# Refining a minibinder against translation initiation factor IF-3

An arginine stands at one end of this site on translation initiation factor IF-3 from the Parcubacteria group, offering both a charged tip and a long hydrocarbon stem. Beyond it runs a helical surface of leucines and methionines, bordered by lysines.

Target sequence: MQKHFEKRLHLNNQIRASQIQVIDFDGKQLGILPTHEALRLANERALDLVEVSPTAQPPIAKIMDYGKYMYQKEKREREGRPGKSPAQEIKTVKIGFKTGAHDLLVRAEQAARFLQKGHRVKLELALRGREKSMADLGRTKLESFVKMISEPFILEEQAKRSPSGFNLLIKPENKK

Starting binder sequence: DEEEKEIAKDFLEIARDLIKILKIIAKRNPRYKEKVRKLLKQLKKDLKKFAKKYGVNSEDAKEVKKQMEKFLKILNQ

The two are predicted to dock like this:
């Protein structure tokens, strides 16, 4: 039945086209780019390159957080049932191994805003390719990043290894 | 060999960025001073381990080590 074949989008290395139309994470159209260049841009942003329209010519891909996209899509498809309560929705903030200090400040402010609104926040550091050989440095970077967050928080889960790098979980500190 | 050269370059680039990050943290929140010191010592340990493993003894590695030592001196004041 159609339900067994989920509408899975091709991402990152699964994209076969040599050129694709690229939409940036903020909705800005970047035009037609070679796929390897689009992958580089997605990696710099610590996001995924997701082929959202494979039937377009060239195919259309968007730089986005695929896990968040799938979670939100599944929530919508369960119509009539709210997802878990809003307090159980976890907001994700991703950083990359090569994300610079300025961009990290932007991401830390984003995390602070999520905490201000009462959300739990999952902080992820992506390790790609040869970066995986420097896992200790990646862990240190994620642990340093969390200390850039200006909003008070409680460390709910310490940094732990995941298939794509490291993540940790924080929650608001008794804030309304 | 060429792979090791790229790994060393990436390591040093990230180490420099981490020093900048740790300075920002210490400036913004003095309560993190001790945690910043611990993280910087961990970074110094990681650089030493990495340099030994990959044979990195360039002027860039010495410069990064100097930056860490200067920052540690400031933190210890």
């Amino acid at each position: 039945m159609q339900k067994h074949f989920e509408k899975r989008l091709h991402l990152n290395n699964q994209i076969r086209a040599s050129q694709i139309q690229v939409i940036d994470f903020d909705g800005k159209q970047l035009g037609i780019l070679p796929t390897h260049e689009a992958l580089r841009l997605a990696n710099e942003r610590a996001l995924d390159l997701v082929e959202v329209s494979p039937t377009a010519q060239p195919p259309i891909a968007k730089i986005m957080d695929y896990g968040k996209y799938m979670y939100q899509k599944e929530k919508r498809e369960r119509e009539g049932r709210p997802g878990k309560s809003p307090a159980q929705e976890i907001k994700t903030v991703k950083i990359g191994f090569k994300t610079g200090a300025h961009d990290l400040l932007v991401r830390a402010e984003q995390a602070a805003r999520f905490l201000q609104k009462g959300h739990r926040v999952k902080l992820e550091l992506a390790l790609r390719g040869r970066e995986k050989s420097m896992a200790d440095l990646g862990r240190t970077k994620l642990e340093s990043f969390v200390k850039m967050i200006s909003e008070p928080f409680i460390l709910e889960e310490q940094a732990k290894r995941s298939p794509s790098g490291f993540n940790l979980l924080i929650k608001p500190e008794n804030k309304k | 060999d060429e792979e090791e050269k790229e790994i060393a370059k990436d390591f040093l680039e990230i180490a420099r960025d981490l020093i900048k990050i740790l300075k920002i943290i210490a400036k913004r929140n003095p309560r993190y001073k001790e945690k910043v010191r611990k993280l910087l010592k961990q970074l110094k340990k990681d650089l030493k381990k990495f340099a030994k493993k990959y044979g990195v003894n360039s002027e860039d590695a010495k410069e990064v080590k100097k930056q860490m030592e200067k920052f540690l001196k400031i933190l210890n004041q």

All structures here are model-generated, and the effects on binding are predicted by scoring those interfaces rather than measured. The binder has 77 residues, and every residue numbered 97 or higher belongs to the target. Each variant is made from and compared with the baseline, the best design so far.

## Ile21Asn and Ile25Asp

On the binder's first helix, Ile21 rests against the target's Ala101, Leu104 and Met148, and Ile25 against Ser144, Lys147 and Met148. Substituting both is predicted to weaken binding. The model cannot place the variant reliably, perhaps because burying polar groups in this greasy patch strips them of water.

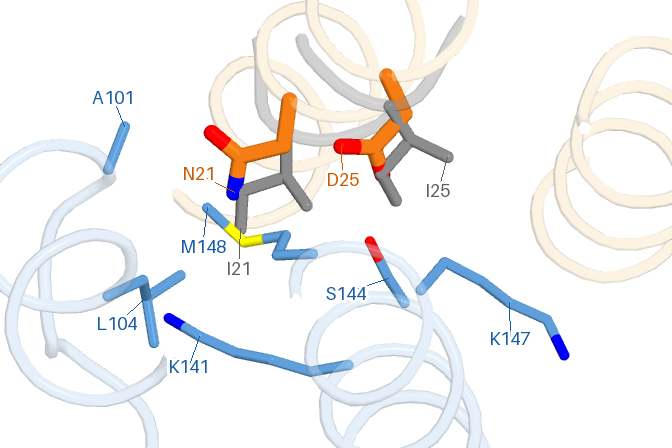
Ile21Asn and Ile25Asp, with old side chains in gray, new ones in orange and target residues, including Leu104 and Met148, in blue. Each close-up shows one of several predicted models, with close polar atoms joined by dashes; the description keeps to bonds found in a majority of the models.

## Glu6Leu

Early in the same helix, Glu6 forms a salt bridge with the target's Arg130. Leucine is predicted to be beneficial and joins the baseline. It lies against Arg130, suggesting that nonpolar contact with the arginine suits this position better than an exposed ion pair.

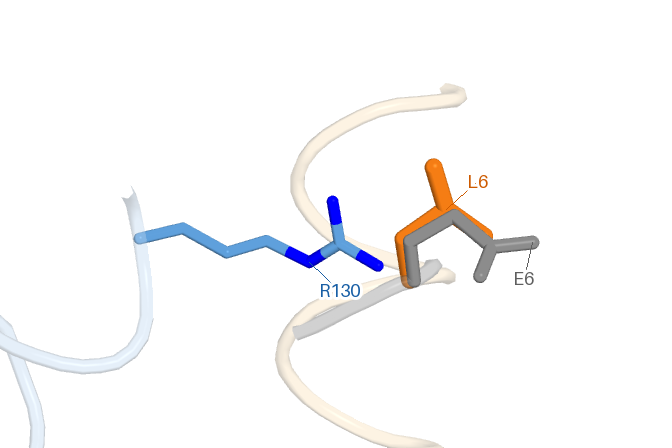
Glu6Leu beside the target's Arg130.

## Leu18Tyr and Ile21Val

Midway along the first helix, Leu18 touches Leu137 and Lys141, a turn from Ile21 and its patch around Leu104. This variant is much less likely to bind, by the model. No dependable complex emerges; tyrosine may be too bulky, or valine may leave a gap.

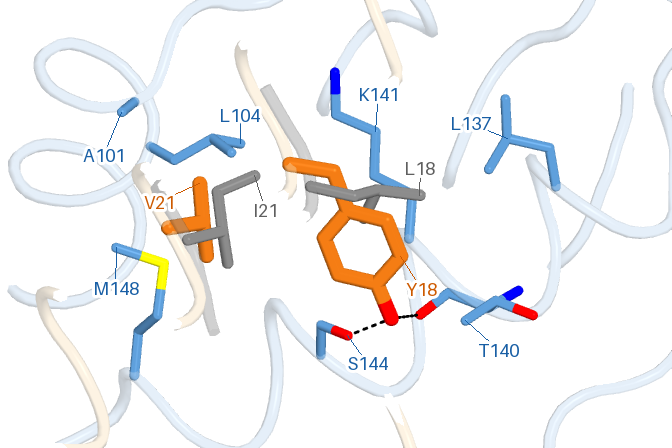
Leu18Tyr and Ile21Val near the target's Leu104, Leu137, Lys141 and Met148.

## Leu18Ala, Ile21Phe and Ile25Met

The original residues form a stripe that follows the target from Leu137 to Met148. Reshaping it is predicted to be strongly deleterious, and the binding geometry becomes uncertain. All the replacements are nonpolar, so shape probably matters as well as hydrophobicity.

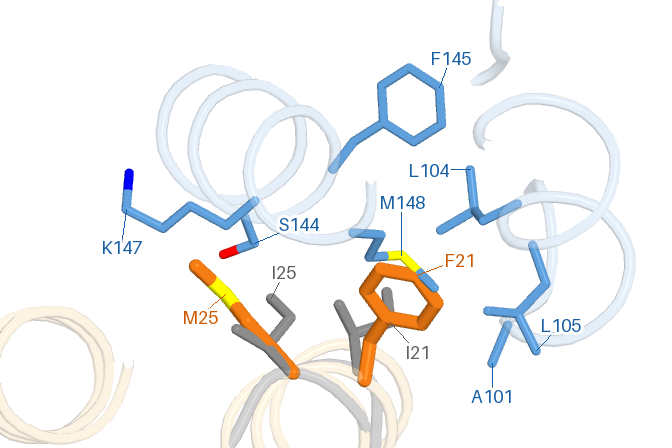
Ile21Phe and Ile25Met, overlaid on the earlier design's pose, near the target's Leu104, Phe145 and Met148.

## Asp10Asn

Asp10, in the first helix, makes salt bridges to Lys98 and Arg130. Asparagine is predicted to weaken binding greatly, leaving no reliable docked structure. Because it keeps nearly the same shape, the missing negative charge is the likely cause.

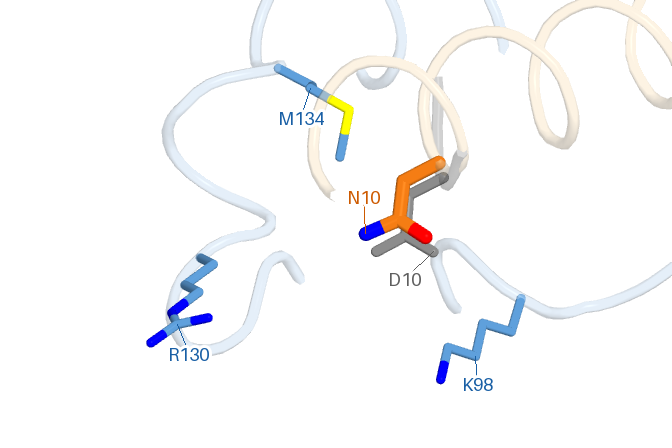
Asp10Asn with the target's Lys98, Arg130 and Met134.

## Asp10Asn, Leu18Met and Arg28Met

Asp10 pairs with Lys98 and Arg130, and Leu18 meets Leu137 and Lys141. At the helix's end, Arg28 leans on Leu105 and pairs with Glu109. Together the substitutions are predicted to be very harmful. The new contacts are unresolved, but Asp10Asn alone could account for the loss.

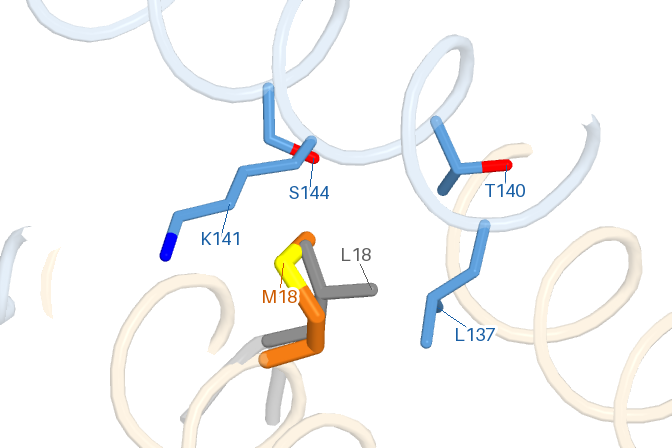
Leu18Met facing the target's Leu137, Thr140 and Lys141.

## Leu6Trp and Phe50Val

Leu6 sits against Arg130, while Phe50, on the second helix, grazes Met134. By the model, this pair makes binding far less likely. Without a trustworthy structure, an oversized tryptophan and a cavity left by the phenylalanine are both plausible explanations.

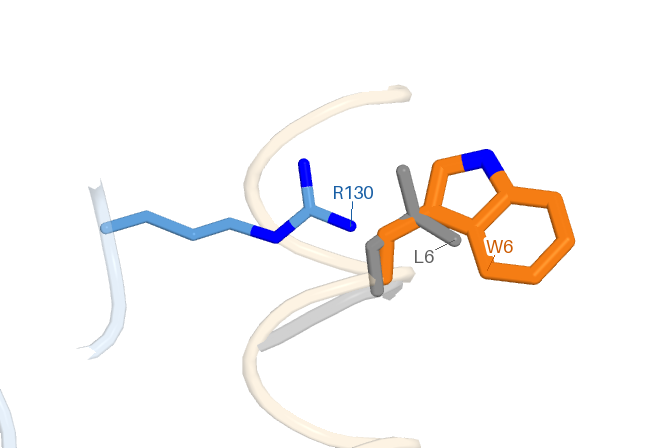
Leu6Trp next to the target's Arg130.

## Leu6Trp, Ile25Glu and Asp46Glu

Leu6 contacts Arg130, Ile25 covers the Met148 patch, and Asp46 on the second helix lies near the similarly charged Asp136. The combination is predicted to be highly deleterious and yields no convincing pose. Burying a charge at position 25 may contribute, though no substitution is isolated.

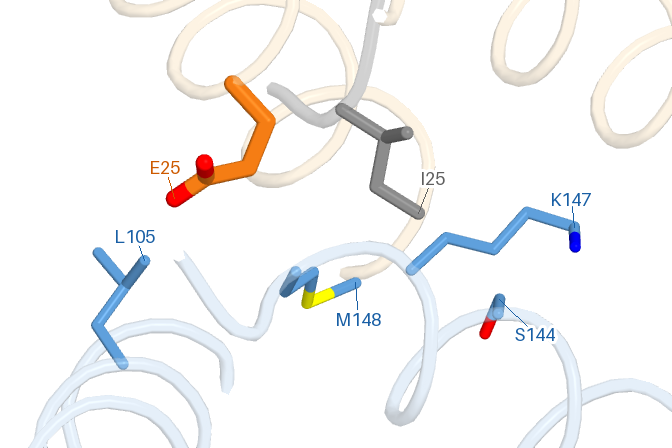
Ile25Glu among the target's Leu105, Ser144, Lys147 and Met148.

## Arg28Gln

Arg28 contacts Leu105 and forms a salt bridge with Glu109. Glutamine is predicted to be neutral, so the baseline keeps arginine. Gln28 only brushes Leu105 and loses the bridge, which apparently contributes little.

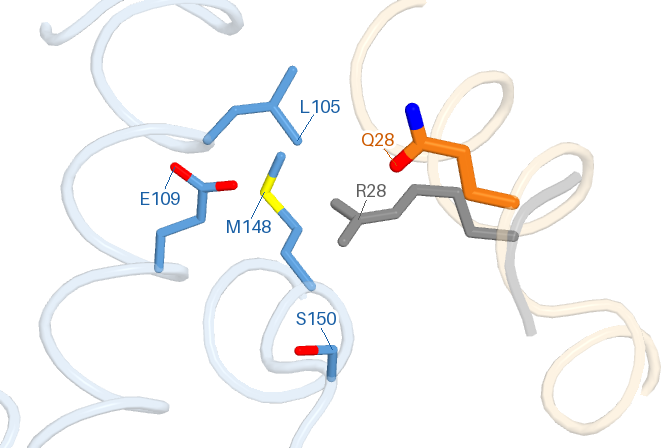
Arg28Gln near the target's Leu105 and Glu109.

## Leu18Gln, Tyr32Phe and Leu39Phe

Leu18 lies on Leu137 and Lys141, while Tyr32 in the connecting loop and Leu39 in the second helix both touch Lys147. These substitutions are predicted to weaken binding sharply. The model finds no secure placement, possibly because glutamine is too polar for the stripe or Phe39 fits poorly.

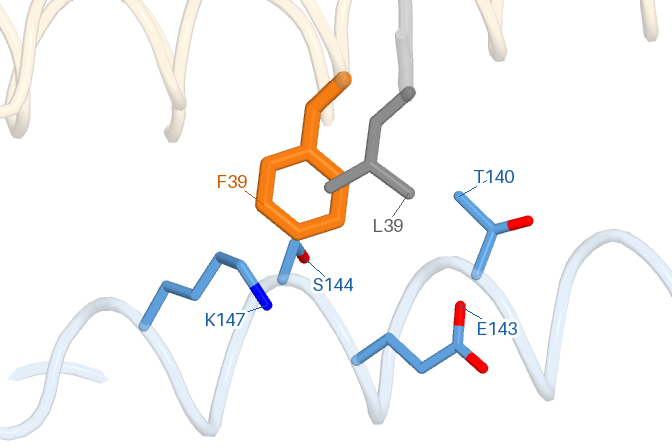
Leu39Phe opposite the target's Glu143, Ser144 and Lys147.

## Ile25Ala and Lys73Glu

Ile25 meets Ser144, Lys147 and Met148, whereas Lys73, on the third helix, has no lasting target contact. The pair is predicted to be highly beneficial, and both substitutions are carried forward.

Ala25 still touches Lys147 and Met148. Ile21 and Leu22 now reach Ser144, and Ile24 reaches Met148, suggesting that a smaller side chain lets the helix settle closer. Glu73 stays off the interface, but its contribution cannot be separated.

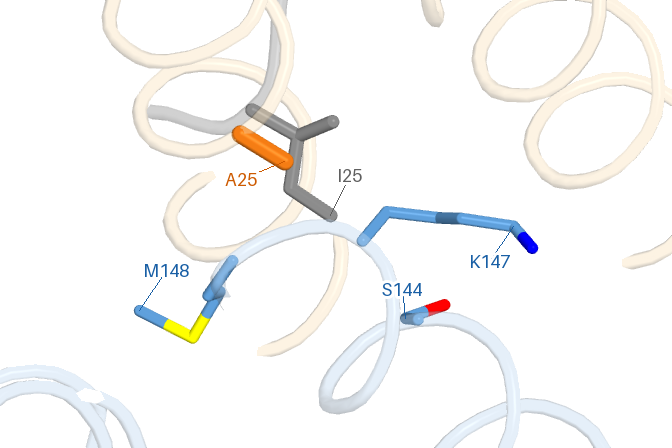
Ile25Ala against the target's Ser144, Lys147 and Met148.

## Asn29Thr

From the binder's loop, Asn29 hydrogen-bonds to the backbone of Lys147 and Ile149. Threonine is predicted to be severely harmful, and the pose becomes unreliable. Its shorter, branched side chain probably cannot make those bonds, and nothing else is changed to supply them.

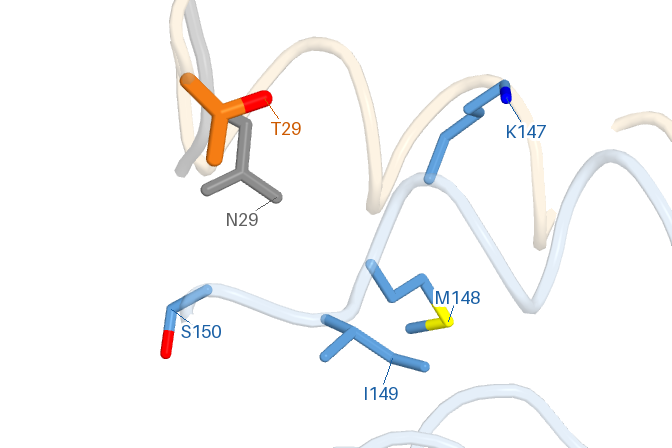
Asn29Thr, superimposed on the earlier design's pose, beside the target's Lys147, Met148 and Ile149.

## Ile14Val

Ile14, on the first helix, nestles among Phe97, Lys98 and Leu137. Valine is predicted to strengthen binding and enters the baseline. It touches the same residues with one carbon fewer, so the contacts do not explain the gain.

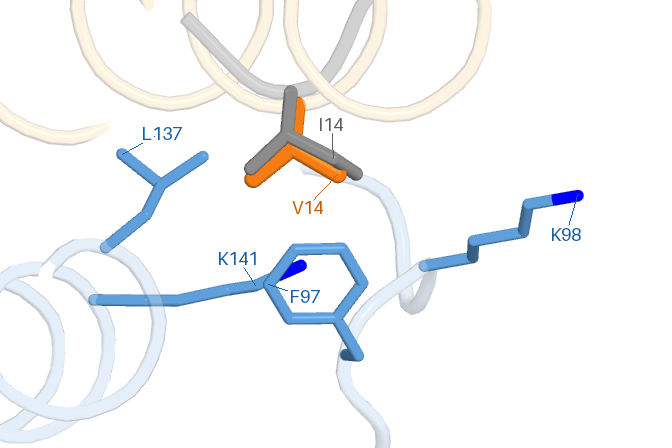
Ile14Val amid the target's Phe97, Lys98 and Leu137.

## Leu22Val

Leu22 reaches from the first helix to Ser144. With valine here, the design is far less likely to bind, by the model. Val22 hardly meets Ser144, and the contacts of Arg28 with Leu105 and Tyr32 with Phe153 disappear. Leucine's length may help keep this end of the binder seated.

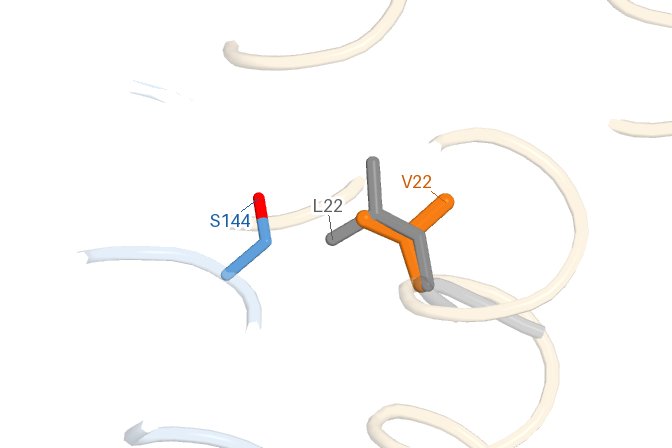
Leu22Val alongside the target's Ser144.

## Glu3Asp, Asn29Tyr and Tyr32Arg

Glu3, near the binder's start, skims Arg130. Asn29 bonds to the backbone of Lys147 and Ile149, and Tyr32 touches Lys147 and Phe153. The set is predicted to be harmless, but brings no advantage and is not kept.

Tyr29 lies on Met148 and Ser150, while Arg32 takes over the backbone hydrogen bonds. Asp3 loses touch with the target, and Leu18, Ala25 and Arg28 shed some contacts. The handover may explain why Asn29 can be replaced here, unlike in Asn29Thr.

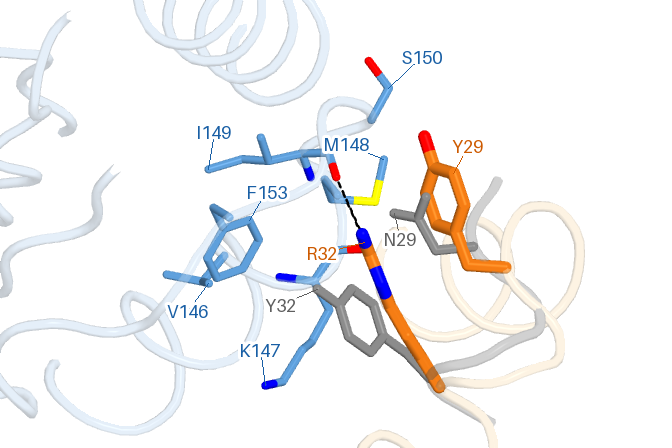
Asn29Tyr and Tyr32Arg near the target's Lys147, Ile149, Ser150 and Phe153.

## Leu39Phe

In the current baseline, Leu39 rests on Glu143, Ser144 and Lys147. On its own, phenylalanine is predicted to be strongly deleterious. It keeps those neighbors, but Tyr32 leaves Phe153 and the binder's Lys49 loses its salt bridge to Asp136. The rigid ring may displace the second helix.

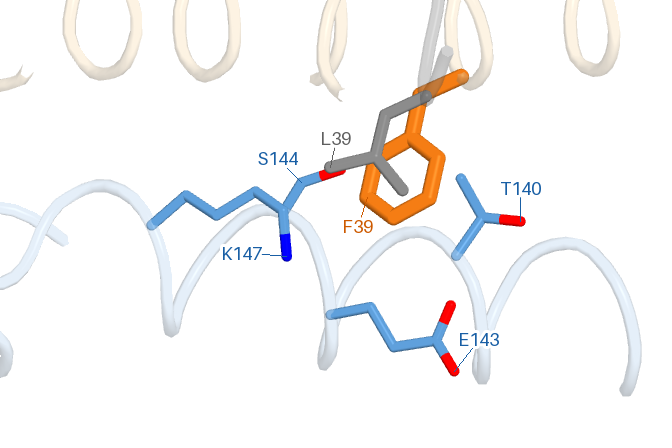
Leu39Phe with the target's Thr140, Glu143, Ser144 and Lys147.

## Asp17Glu, Leu18Ile and Lys35Glu

On the first helix, Asp17 just reaches Gly100, and Leu18 contacts Leu137, Thr140 and Lys141. On the second, Lys35 lies against the likewise positive Lys147. The combination is predicted to be helpful and becomes the baseline.

Glu17 hydrogen-bonds to the backbone of Ala101, Ile18 keeps leucine's partners, and Glu35 touches Lys147 without the charge conflict. Ile21 also gains Lys141, and Asn29 bonds to the Met148 backbone. Longer reach at position 17 and relieved repulsion at 35 are plausible reasons, though neither is tested alone.

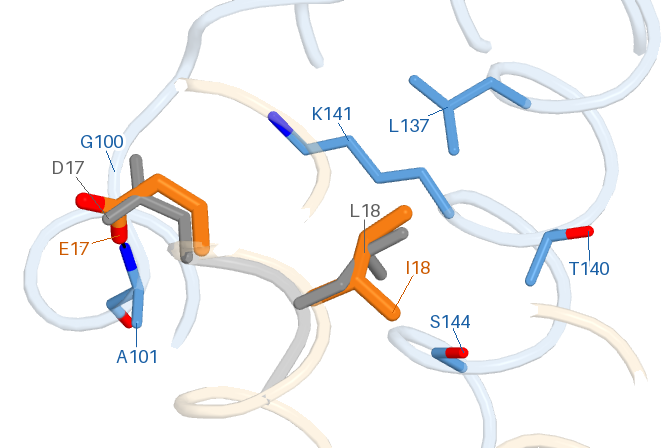
Asp17Glu and Leu18Ile near the target's Gly100, Ala101, Leu137 and Lys141.

## The resulting design

The best design carries Glu6Leu, Ile14Val, Asp17Glu, Leu18Ile, Ile25Ala, Lys35Glu and Lys73Glu. Its interface is confidently modelled, and it is predicted to be far more likely to bind than the starting design.

Final binder sequence: DEEEKLIAKDFLEVAREIIKILKIAAKRNPRYKEEVRKLLKQLKKDLKKFAKKYGVNSEDAKEVKKQMEKFLEILNQ

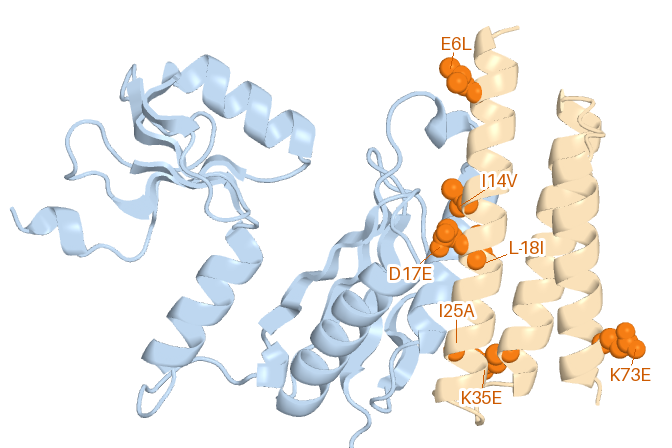
The final complex, with the target in pale blue, the binder in pale orange and side chains that differ from the start as orange spheres.

## What this target wants

The predictions favor a helix with a closely fitted aliphatic face: leucine at binder position 6 against Arg130, valine at 14 and isoleucine at 18 around Leu137, and isoleucine at 21 by Leu104 and Met148. Leucines at 22 and 39 suit the stretch from Glu143 to Lys147. Alanine at 25 and glutamates at 17 and 35 are also favored, although only tested in combinations.

Polar anchors flank this face. The model prefers a negative charge at position 10, between Lys98 and Arg130, and a loop side chain, such as Asn29, that hydrogen-bonds to the backbone of Lys147 and Ile149.

The predictions argue against neutralizing Asp10, leaving those backbone bonds unreplaced, shortening Leu22 to valine or placing phenylalanine at 39. Less directly, the combined variants warn against polar or aromatic side chains at 18 and 21, and acidic ones at 25.